# Exploring a nanobody interface with a BolA family regulator

The target is a BolA family transcriptional regulator from Gammaproteobacteria.

Target sequence: MSRIEKIRTALMQNFKPQKLEIFDESHLHTGHHGAKSGKGHYRVLISSELFRGVPQIKRHKMVFKALGDLLDTDIHAISIDASTPD

Starting nanobody, numbered sequentially along the chain: QVQLVESGGGLVQAGDSLTLSCAASGRTSSIYELGWFRQHPGKEREFVASIFVFLPSRYYADSVKGRFTISRDDVKNMVYLQMNSLKPEDTAVYYCAAMTKLIFSRSAEDYAYWGQGTQVTVSS

Co-folded model of the target and the binder:
């Protein structure tokens, strides 16, 4: 299973999001350490009703908990845009 | 608007232990992640360890896992790096760094604030 598929599975299971986009940005970094080490640079857009009424810092806490060990094994850097469905 | 000051560096022998400290001041409520980086002569700064402010999670470079431990004291706004079983290849300037964006990153370019650095020299 690819790294993006692992990230997608974790986020789908934990948030059942109305929108989930995962961008692999590893190619934007000189040296390619994330790509060569098997760890990547990702940007995630995630929209879920579970974020309604939840402050941004707590949304990020929820997302990082859901990613779990992936932050150690597969991810060099990740940014999260966590929103509610409109 | 965040100031970071490292201390505790010095000259030690291989196999020794050393604890680095980093005092954060200023708008410390904007900090979401604190990290240690090191710079070997002629090299770019490399990730050593980091700790989230809002989670107990800690992350380490493979080269230091099992030997180094990051910790923090949120009352004192301090972050520590306990370095055990030091090797000559650990010789570097060690930097404390702060992340003010809600991201996870091991990349130096994503950290907004930096200390002046503290030299650690490990003789064989």
């Amino acid at each position: 299973m690819s790294r993006i598929e692992k990230i997608r599975t974790a986020l789908m299971q934990n948030f059942k999001p109305q929108k989930l986009e995962i961008f692999d940005e590893s190619h934007l970094h000189t040296g390619h350490h994330g790509a060569k080490s098997g760890k990547g640079h990702y940007r995630v857009l995630i929209s879920s009703e579970l974020f309604r009424g939840v402050p941004q810092i707590k949304r990020h806490k929820m997302v990082f908990k859901a990613l779990g060990d992936l932050l150690d094994t597969d991810i060099h850097a990740i940014s999260i845009d966590a929103s509610t469905p409109d | 608007q965040v100031q970071l000051v490292e201390s505790g560096g010095g000259l030690v022998q291989a196999g020794d232990s050393l604890t680095l400290s980093c005092a954060a001041s200023g708008r410390t409520s904007s900090i979401y992640e604190l990290g240690w980086f090191r710079q070997h002569p002629g090299k770019e700064r490399e990730f050593v360890a980091s700790i989230f402010v809002f989670l107990p999670s800690r992350y380490y470079a493979d080269s230091v896992k099992g030997r180094f431990t990051i910790s923090r004291d949120d009352v004192k706004n301090m972050v520590y790096l306990q370095m055990n079983s030091l090797k000559p290849e650990d010789t570097a300037v060690y930097y404390c760094a702060a992340m003010t964006k809600l991201i996870f990153s091991r990349s130096a370019e994503d950290y907004a604030y930096w200390g002046q650095g503290t030299q650690v020299t490990v003789s064989s």

All structures and changes in binding described here are computed predictions, not measurements.

## 1. What happens when binder Arg106 goes to Trp?

Prediction: The variant underperforms in silico, so the starting design remains the template, the best design so far.

In CDR3, Arg106 forms a salt bridge with target Asp72 and hydrogen bonds to the backbones of target Leu71 and Asp72. Trp keeps the Leu71 bond and the contacts with target His76 but loses both links to Asp72, probably because its ring has fewer hydrogen-bond donors and no charge. Binder Leu102 also loses contact with target Gln56.

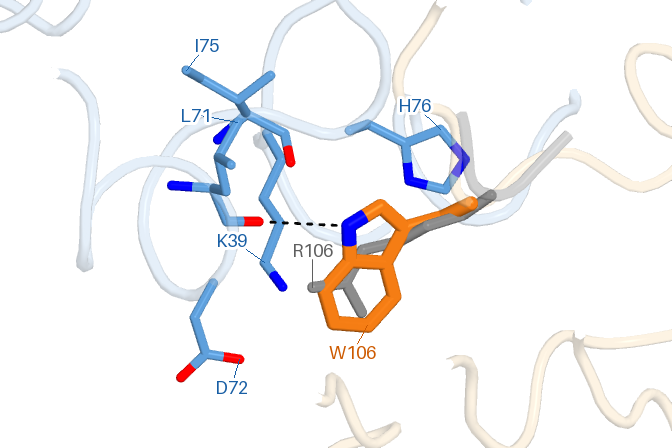
Arg106 to Trp, with the old side chain in gray, the new one in orange, and target residues including Leu71, Asp72 and His76 in blue. These views use one predicted model apiece and draw its polar contacts as dashes; the text goes by what most predictions agree on, which may be fewer bonds.

## 2. What does binder Phe104 to Val do?

Prediction: The modelled interface deteriorates sharply.

This CDR3 ring lies against target Phe64, Leu71, Ile75 and Ile78, while its backbone hydrogen bonds to that of Ile78. With Val, no reliable binding arrangement emerges. The short, branched side chain is probably too small to fill this hydrophobic patch.

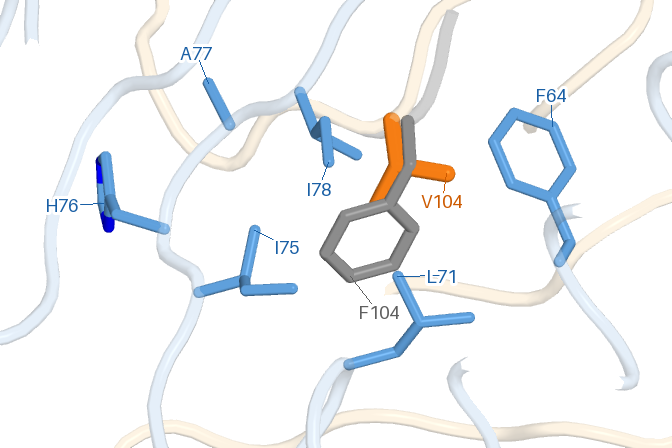
Phe104 to Val, with target Phe64, Leu71, Ile75 and Ile78.

## 3. How does binder Leu55 to Thr fare?

Prediction: This variant is expected to be a much weaker binder.

Leu55, in CDR2, rests against target Lys61, whose long side chain offers a hydrocarbon surface. The Thr variant cannot be placed on the target with confidence, suggesting that a shorter, more polar residue suits this spot poorly.

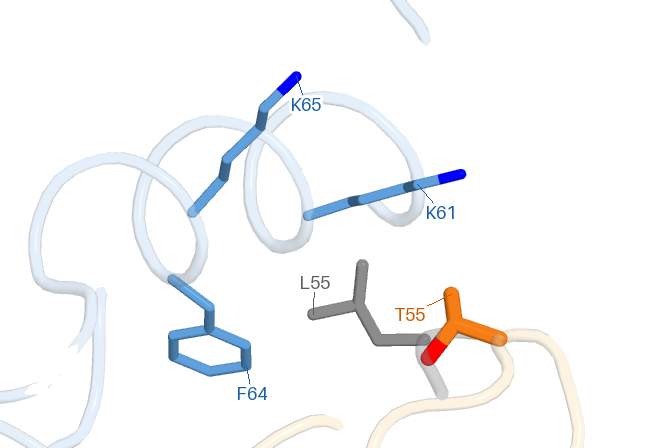
Leu55 to Thr, with target Lys61, Phe64 and Lys65.

## 4. What follows from binder Phe52 to Leu?

Prediction: The modelled interface improves, and this variant becomes the template.

Phe52 in CDR2 sits against target Phe64, whereas Leu only grazes it. Reduced contact does not itself explain the gain, though a smaller hydrophobic residue may leave its neighbours more room to settle.

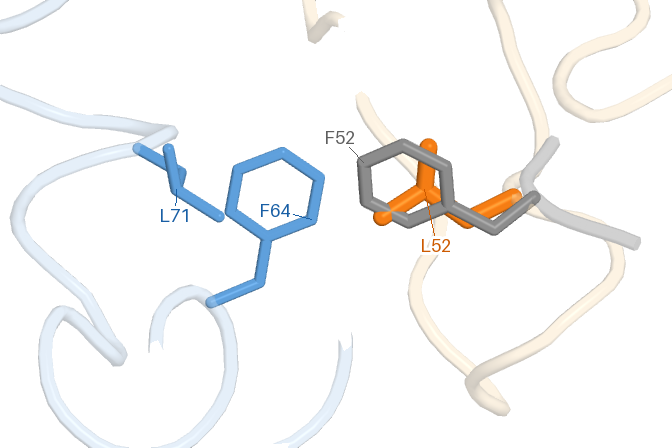
Phe52 to Leu, with target Phe64 and Leu71.

## 5. What is the effect of binder Ile103 to Thr?

Prediction: The modelled interaction gets weaker.

Ile103 in CDR3 leans on Ser79 in a target strand. Thr exchanges that contact for a hydrogen bond to the backbone of target Ile78, and binder Ser107 gains one to target His41. The added bonds apparently do not make up for the larger side chain's packing.

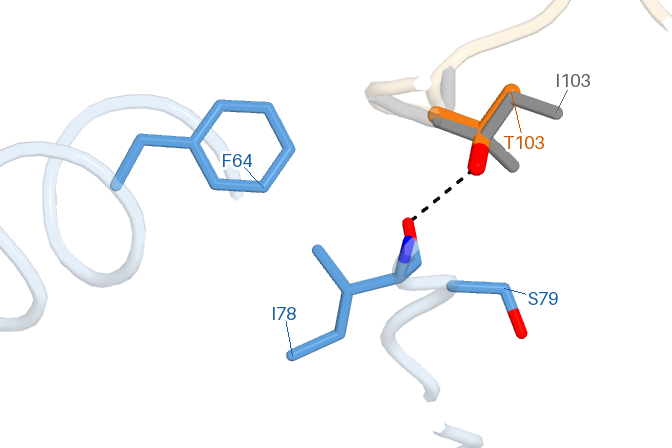
Ile103 to Thr, with target Phe64, Ile78 and Ser79.

## 6. How does binder Arg106 to Met compare with the template?

Prediction: It underperforms in silico.

Met preserves the packing and backbone pairing with target His76. It loses the salt bridge to target Asp72 and the hydrogen bonds that Arg makes in this template to the backbones of target Leu71, Asp72 and Ile75. That polar network seems worth more than removing a positive charge near target Lys39.

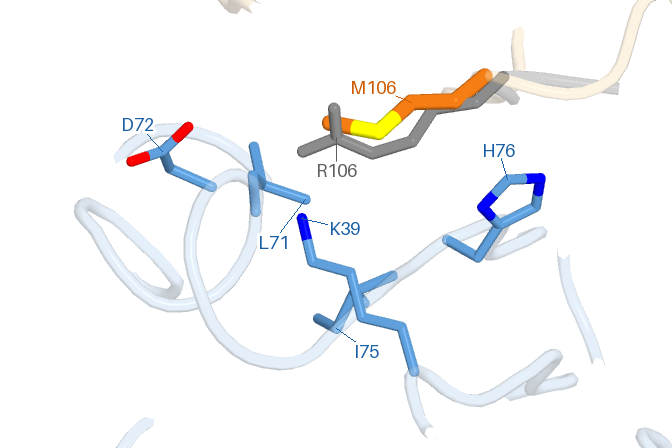
Arg106 to Met, with target Lys39, Leu71, Asp72, Ile75 and His76.

## 7. What comes of binder Leu55 to Phe?

Prediction: The variant is expected to be a weaker binder.

In the current template, Leu55 touches target Lys61 and Phe64. Phe instead meets Phe64 and Lys65, further along the same target helix. Hydrophobicity alone appears insufficient, and the shape of Leu may matter.

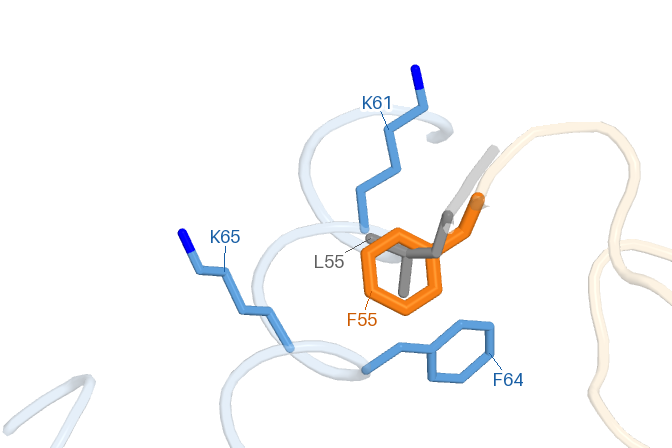
Leu55 to Phe, with target Lys61, Phe64 and Lys65.

## 8. What about binder Leu55 to Pro?

Prediction: The substitution is predicted to be severely damaging.

Where Leu contacts target Lys61 and Phe64, Pro leaves the whole complex uncertain. Its shorter reach and constrained backbone could both disturb how CDR2 meets the helix.

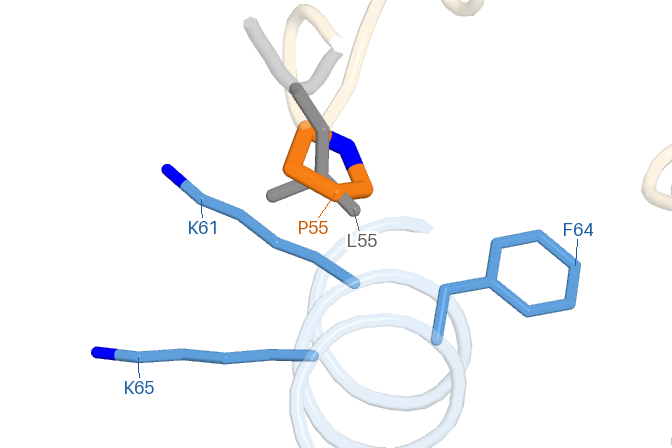
Leu55 to Pro, with target Lys61, Phe64 and Lys65.

## 9. What does binder Tyr59 to Pro change?

Prediction: The modelled interaction gets much weaker.

Tyr59 in CDR2 covers target Leu71 and Asp72, while Pro just brushes Asp72. Binder Leu55 also loses target Lys61, and binder Arg106 comes against target Lys39. Lost packing and an altered backbone are plausible causes.

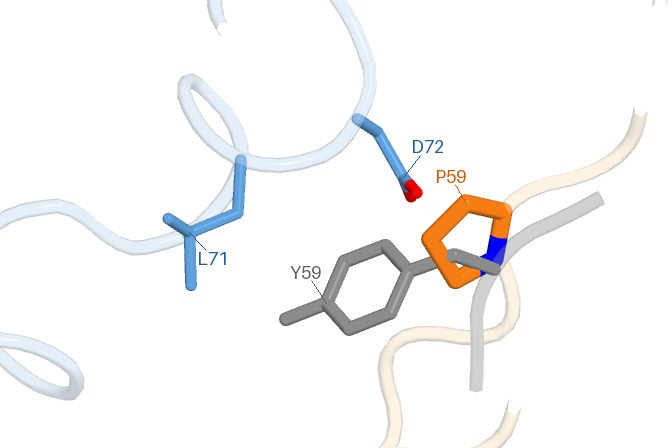
Tyr59 to Pro, with target Leu71 and Asp72.

## 10. How does binder Ser107 to Thr play out?

Prediction: The substitution is predicted to be tolerated, with no clear gain, so the template keeps Ser.

Both residues hydrogen bond from CDR3 to target His76. Thr retains the hydroxyl, and its extra methyl group appears to add little.

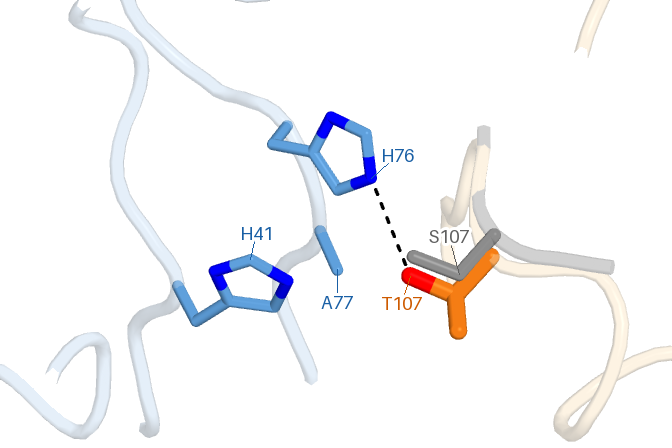
Ser107 to Thr, with target His41, His76 and Ala77.

## 11. What happens with binder Leu52 to Arg?

Prediction: The variant underperforms in silico by a wide margin.

Leu52 makes only glancing contact with target Phe64, yet Arg yields no dependable model of the complex. A long, charged side chain is probably hard to accommodate beside this hydrophobic surface.

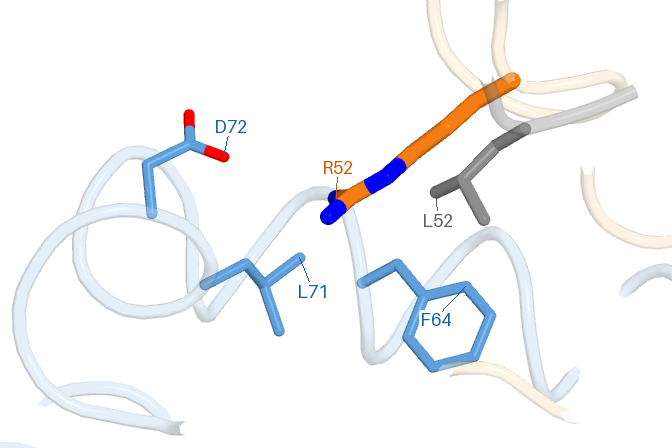
Leu52 to Arg, with target Phe64, Leu71 and Asp72.

## 12. Where does binder Tyr59 to Trp lead?

Prediction: The modelled interface deteriorates greatly.

Trp holds on to target Leu71 but loses Asp72, and binder framework residue Lys65 loses its salt bridge to that same aspartate. Binder Phe54 gains a backbone hydrogen bond with target Lys61. The bulkier ring may disrupt the fit around target Asp72.

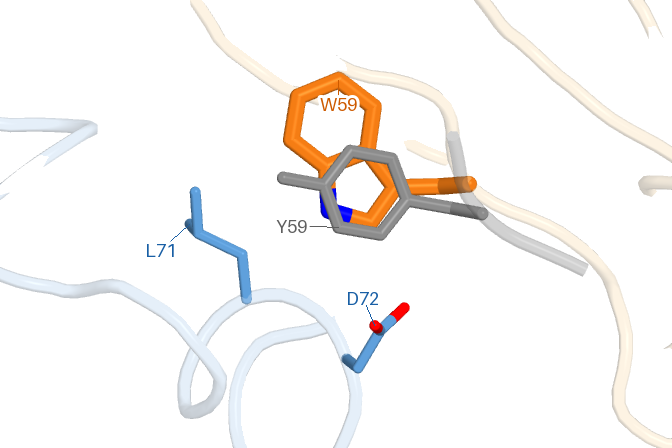
Tyr59 to Trp, with target Leu71 and Asp72.

## 13. How does binder Leu102 to Tyr fare?

Prediction: The substitution is predicted to be damaging.

Leu102 in CDR3 nestles against target Gln56, Ile57 and His60, with a backbone hydrogen bond to His60. Tyr loses that bond and the Gln56 contact, and binder Arg106 loses its bond to the backbone of target Asp72. New contacts from binder Tyr32 to target Phe64 and binder Ser107 to target His41 apparently cannot offset a poorer fit for the ring.

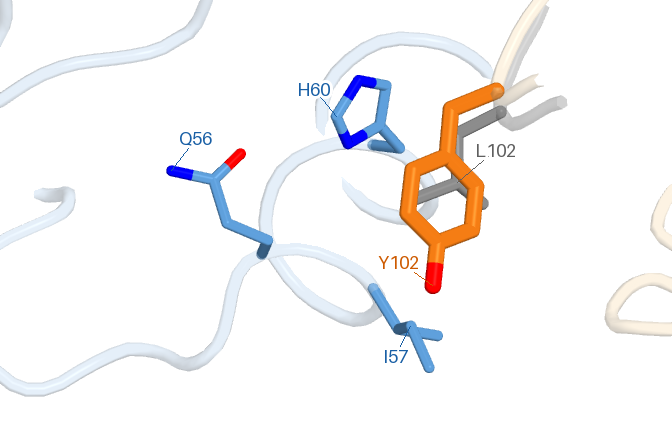
Leu102 to Tyr, with target Gln56, Ile57 and His60.

## 14. What does binder Phe104 to Val do alongside Leu52?

Prediction: Once again, a much weaker binder is expected.

Removing the ring that contacts target Phe64, Leu71, Ile75 and Ile78 again leaves no trustworthy placement. The same result on two templates supports a role for Phe104 as a hydrophobic anchor.

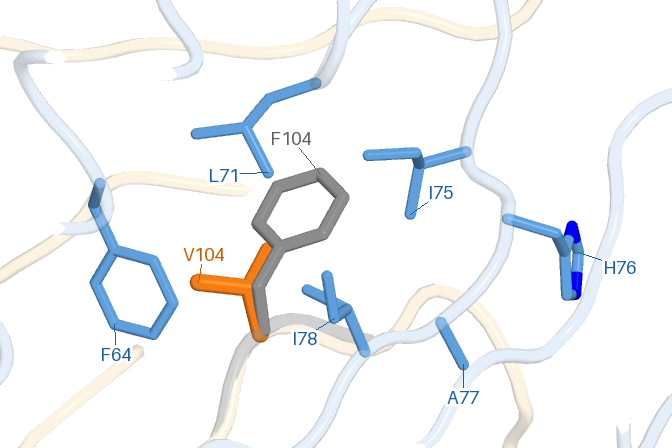
Phe104 to Val, with target Phe64, Leu71, Ile75 and Ile78.

## 15. What is the effect of binder Phe54 to Tyr?

Prediction: The modelled interaction is about as strong as before, and Phe stays.

This CDR2 ring touches target Lys61 and Phe64, and Tyr also reaches target Ile57. Binder Arg106 is no longer close to the like charge of target Lys39. The site seems to accept the extra hydroxyl without rewarding it.

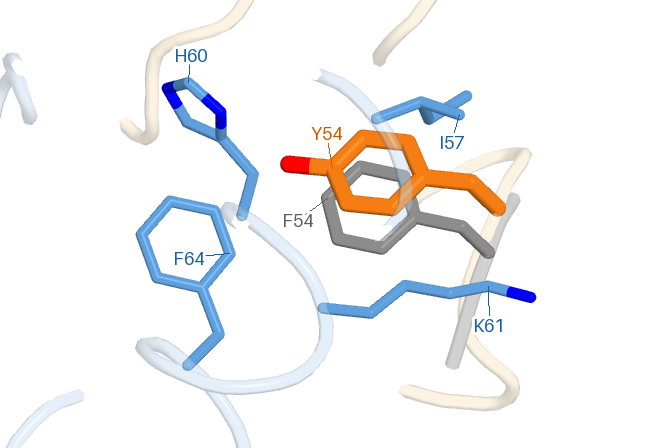
Phe54 to Tyr, with target Ile57, Lys61 and Phe64.

## 16. What comes of binder Ser107 to Asp?

Prediction: The variant outperforms the template in silico and replaces it, carrying both Leu52 and Asp107.

Ser hydrogen bonds to target His76 alone, whereas Asp bonds to both His76 and His41. A carboxylate has two acceptor oxygens, and bridging the histidines plausibly explains the gain. It comes even though binder Arg106 loses its salt bridge to target Asp72.

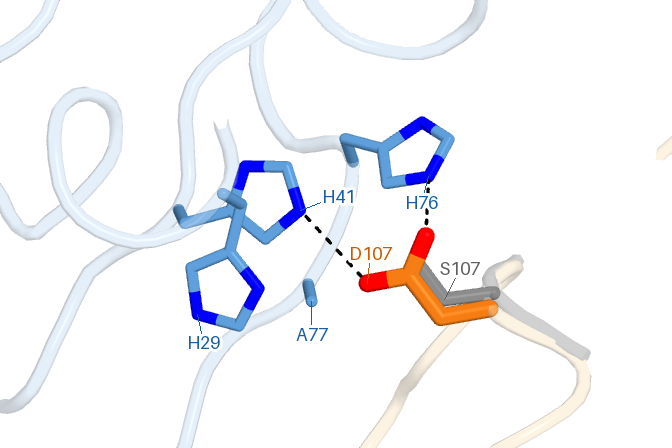
Ser107 to Asp, with target His29, His41 and His76.

## 17. What does binder Phe54 to Tyr do alongside Asp107?

Prediction: The variant performs on a par with the template in silico and is not carried forward.

Here Phe54 contacts only target Lys61, and Tyr adds target Ile57 and Phe64. The wider contact again brings no clear benefit, suggesting that either ring serves.

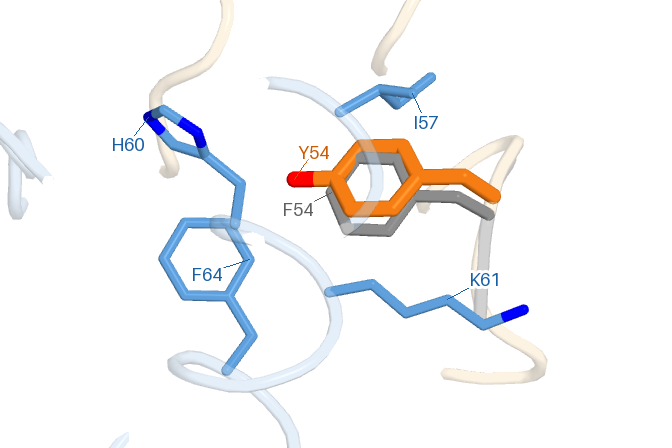
Phe54 to Tyr, with target Ile57, His60, Lys61 and Phe64.

## 18. How does binder Tyr59 to His play out?

Prediction: His is predicted to be tolerated, with little net change, so the template keeps Tyr.

His still lies against target Leu71 and now hydrogen bonds to target Asp72. The salt bridge to Asp72 passes from binder Lys65 to binder Arg106, which loses its bond to the Asp72 backbone. Binder Phe54 also picks up target His60. Unlike Pro or Trp, His engages both Leu71 and Asp72, which may be why it can stand in for Tyr.

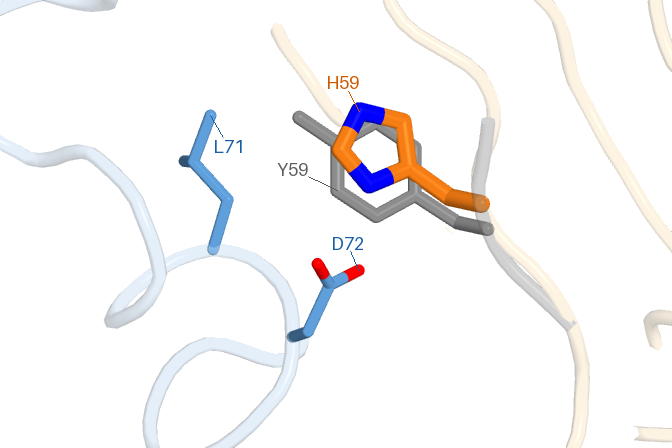
Tyr59 to His, with target Leu71 and Asp72.

## 19. What happens with binder Ile103 to Ser?

Prediction: The modelled interaction gets far weaker.

Ile packs against target Ser79, but with Ser the binding arrangement is too uncertain to interpret. Together with the milder loss for Thr, this suggests that the position needs nonpolar bulk.

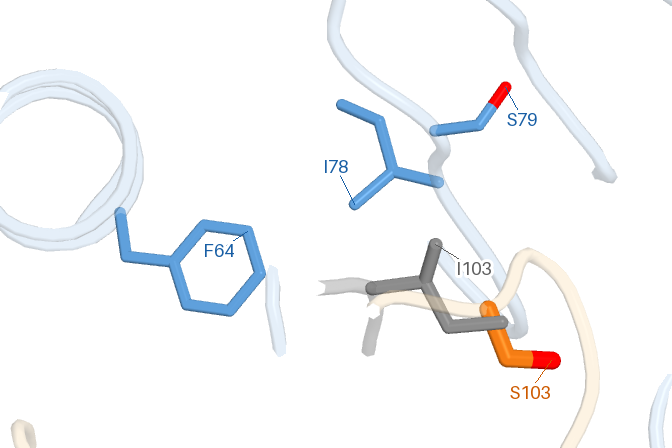
Ile103 to Ser, with target Phe64, Ile78 and Ser79.

## The resulting design

The best design overall carries Phe52 to Leu and Ser107 to Asp. Its interface is modelled with confidence, and it is expected to be a much stronger binder than the starting nanobody.

Final sequence: QVQLVESGGGLVQAGDSLTLSCAASGRTSSIYELGWFRQHPGKEREFVASILVFLPSRYYADSVKGRFTISRDDVKNMVYLQMNSLKPEDTAVYYCAAMTKLIFSRDAEDYAYWGQGTQVTVSS

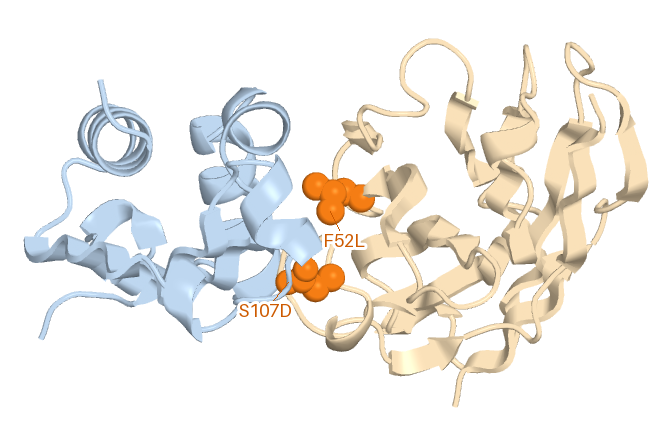
The whole final complex, with the target in pale blue, the binder in pale orange, and the substituted side chains Leu52 and Asp107 as orange spheres.

## What this target wants from a binder

The predictions favor a closely fitted hydrophobic centre. Binder Phe104 covers target Phe64, Leu71, Ile75 and Ile78, binder Ile103 meets the target strand, and binder Leu55 and Leu102 lie along the helix. At binder position 52, Leu is preferred to Phe. Position 54 accepts Phe or Tyr, while position 59 accepts Tyr or His, rings that reach both target Leu71 and Asp72.

Around that centre, the predictions favor specific polar partners: binder Arg106 to hydrogen bond with the target backbone at Leu71 and Asp72, and binder Asp107 to bridge target His41 and His76.

On the binder, they argue against smaller side chains at 55, 103 and 104, Pro at 55 or 59, Arg at 52, and Met or Trp at 106. Extra bulk is no safer, since Phe at 55, Trp at 59 and Tyr at 102 all weaken the modelled interaction.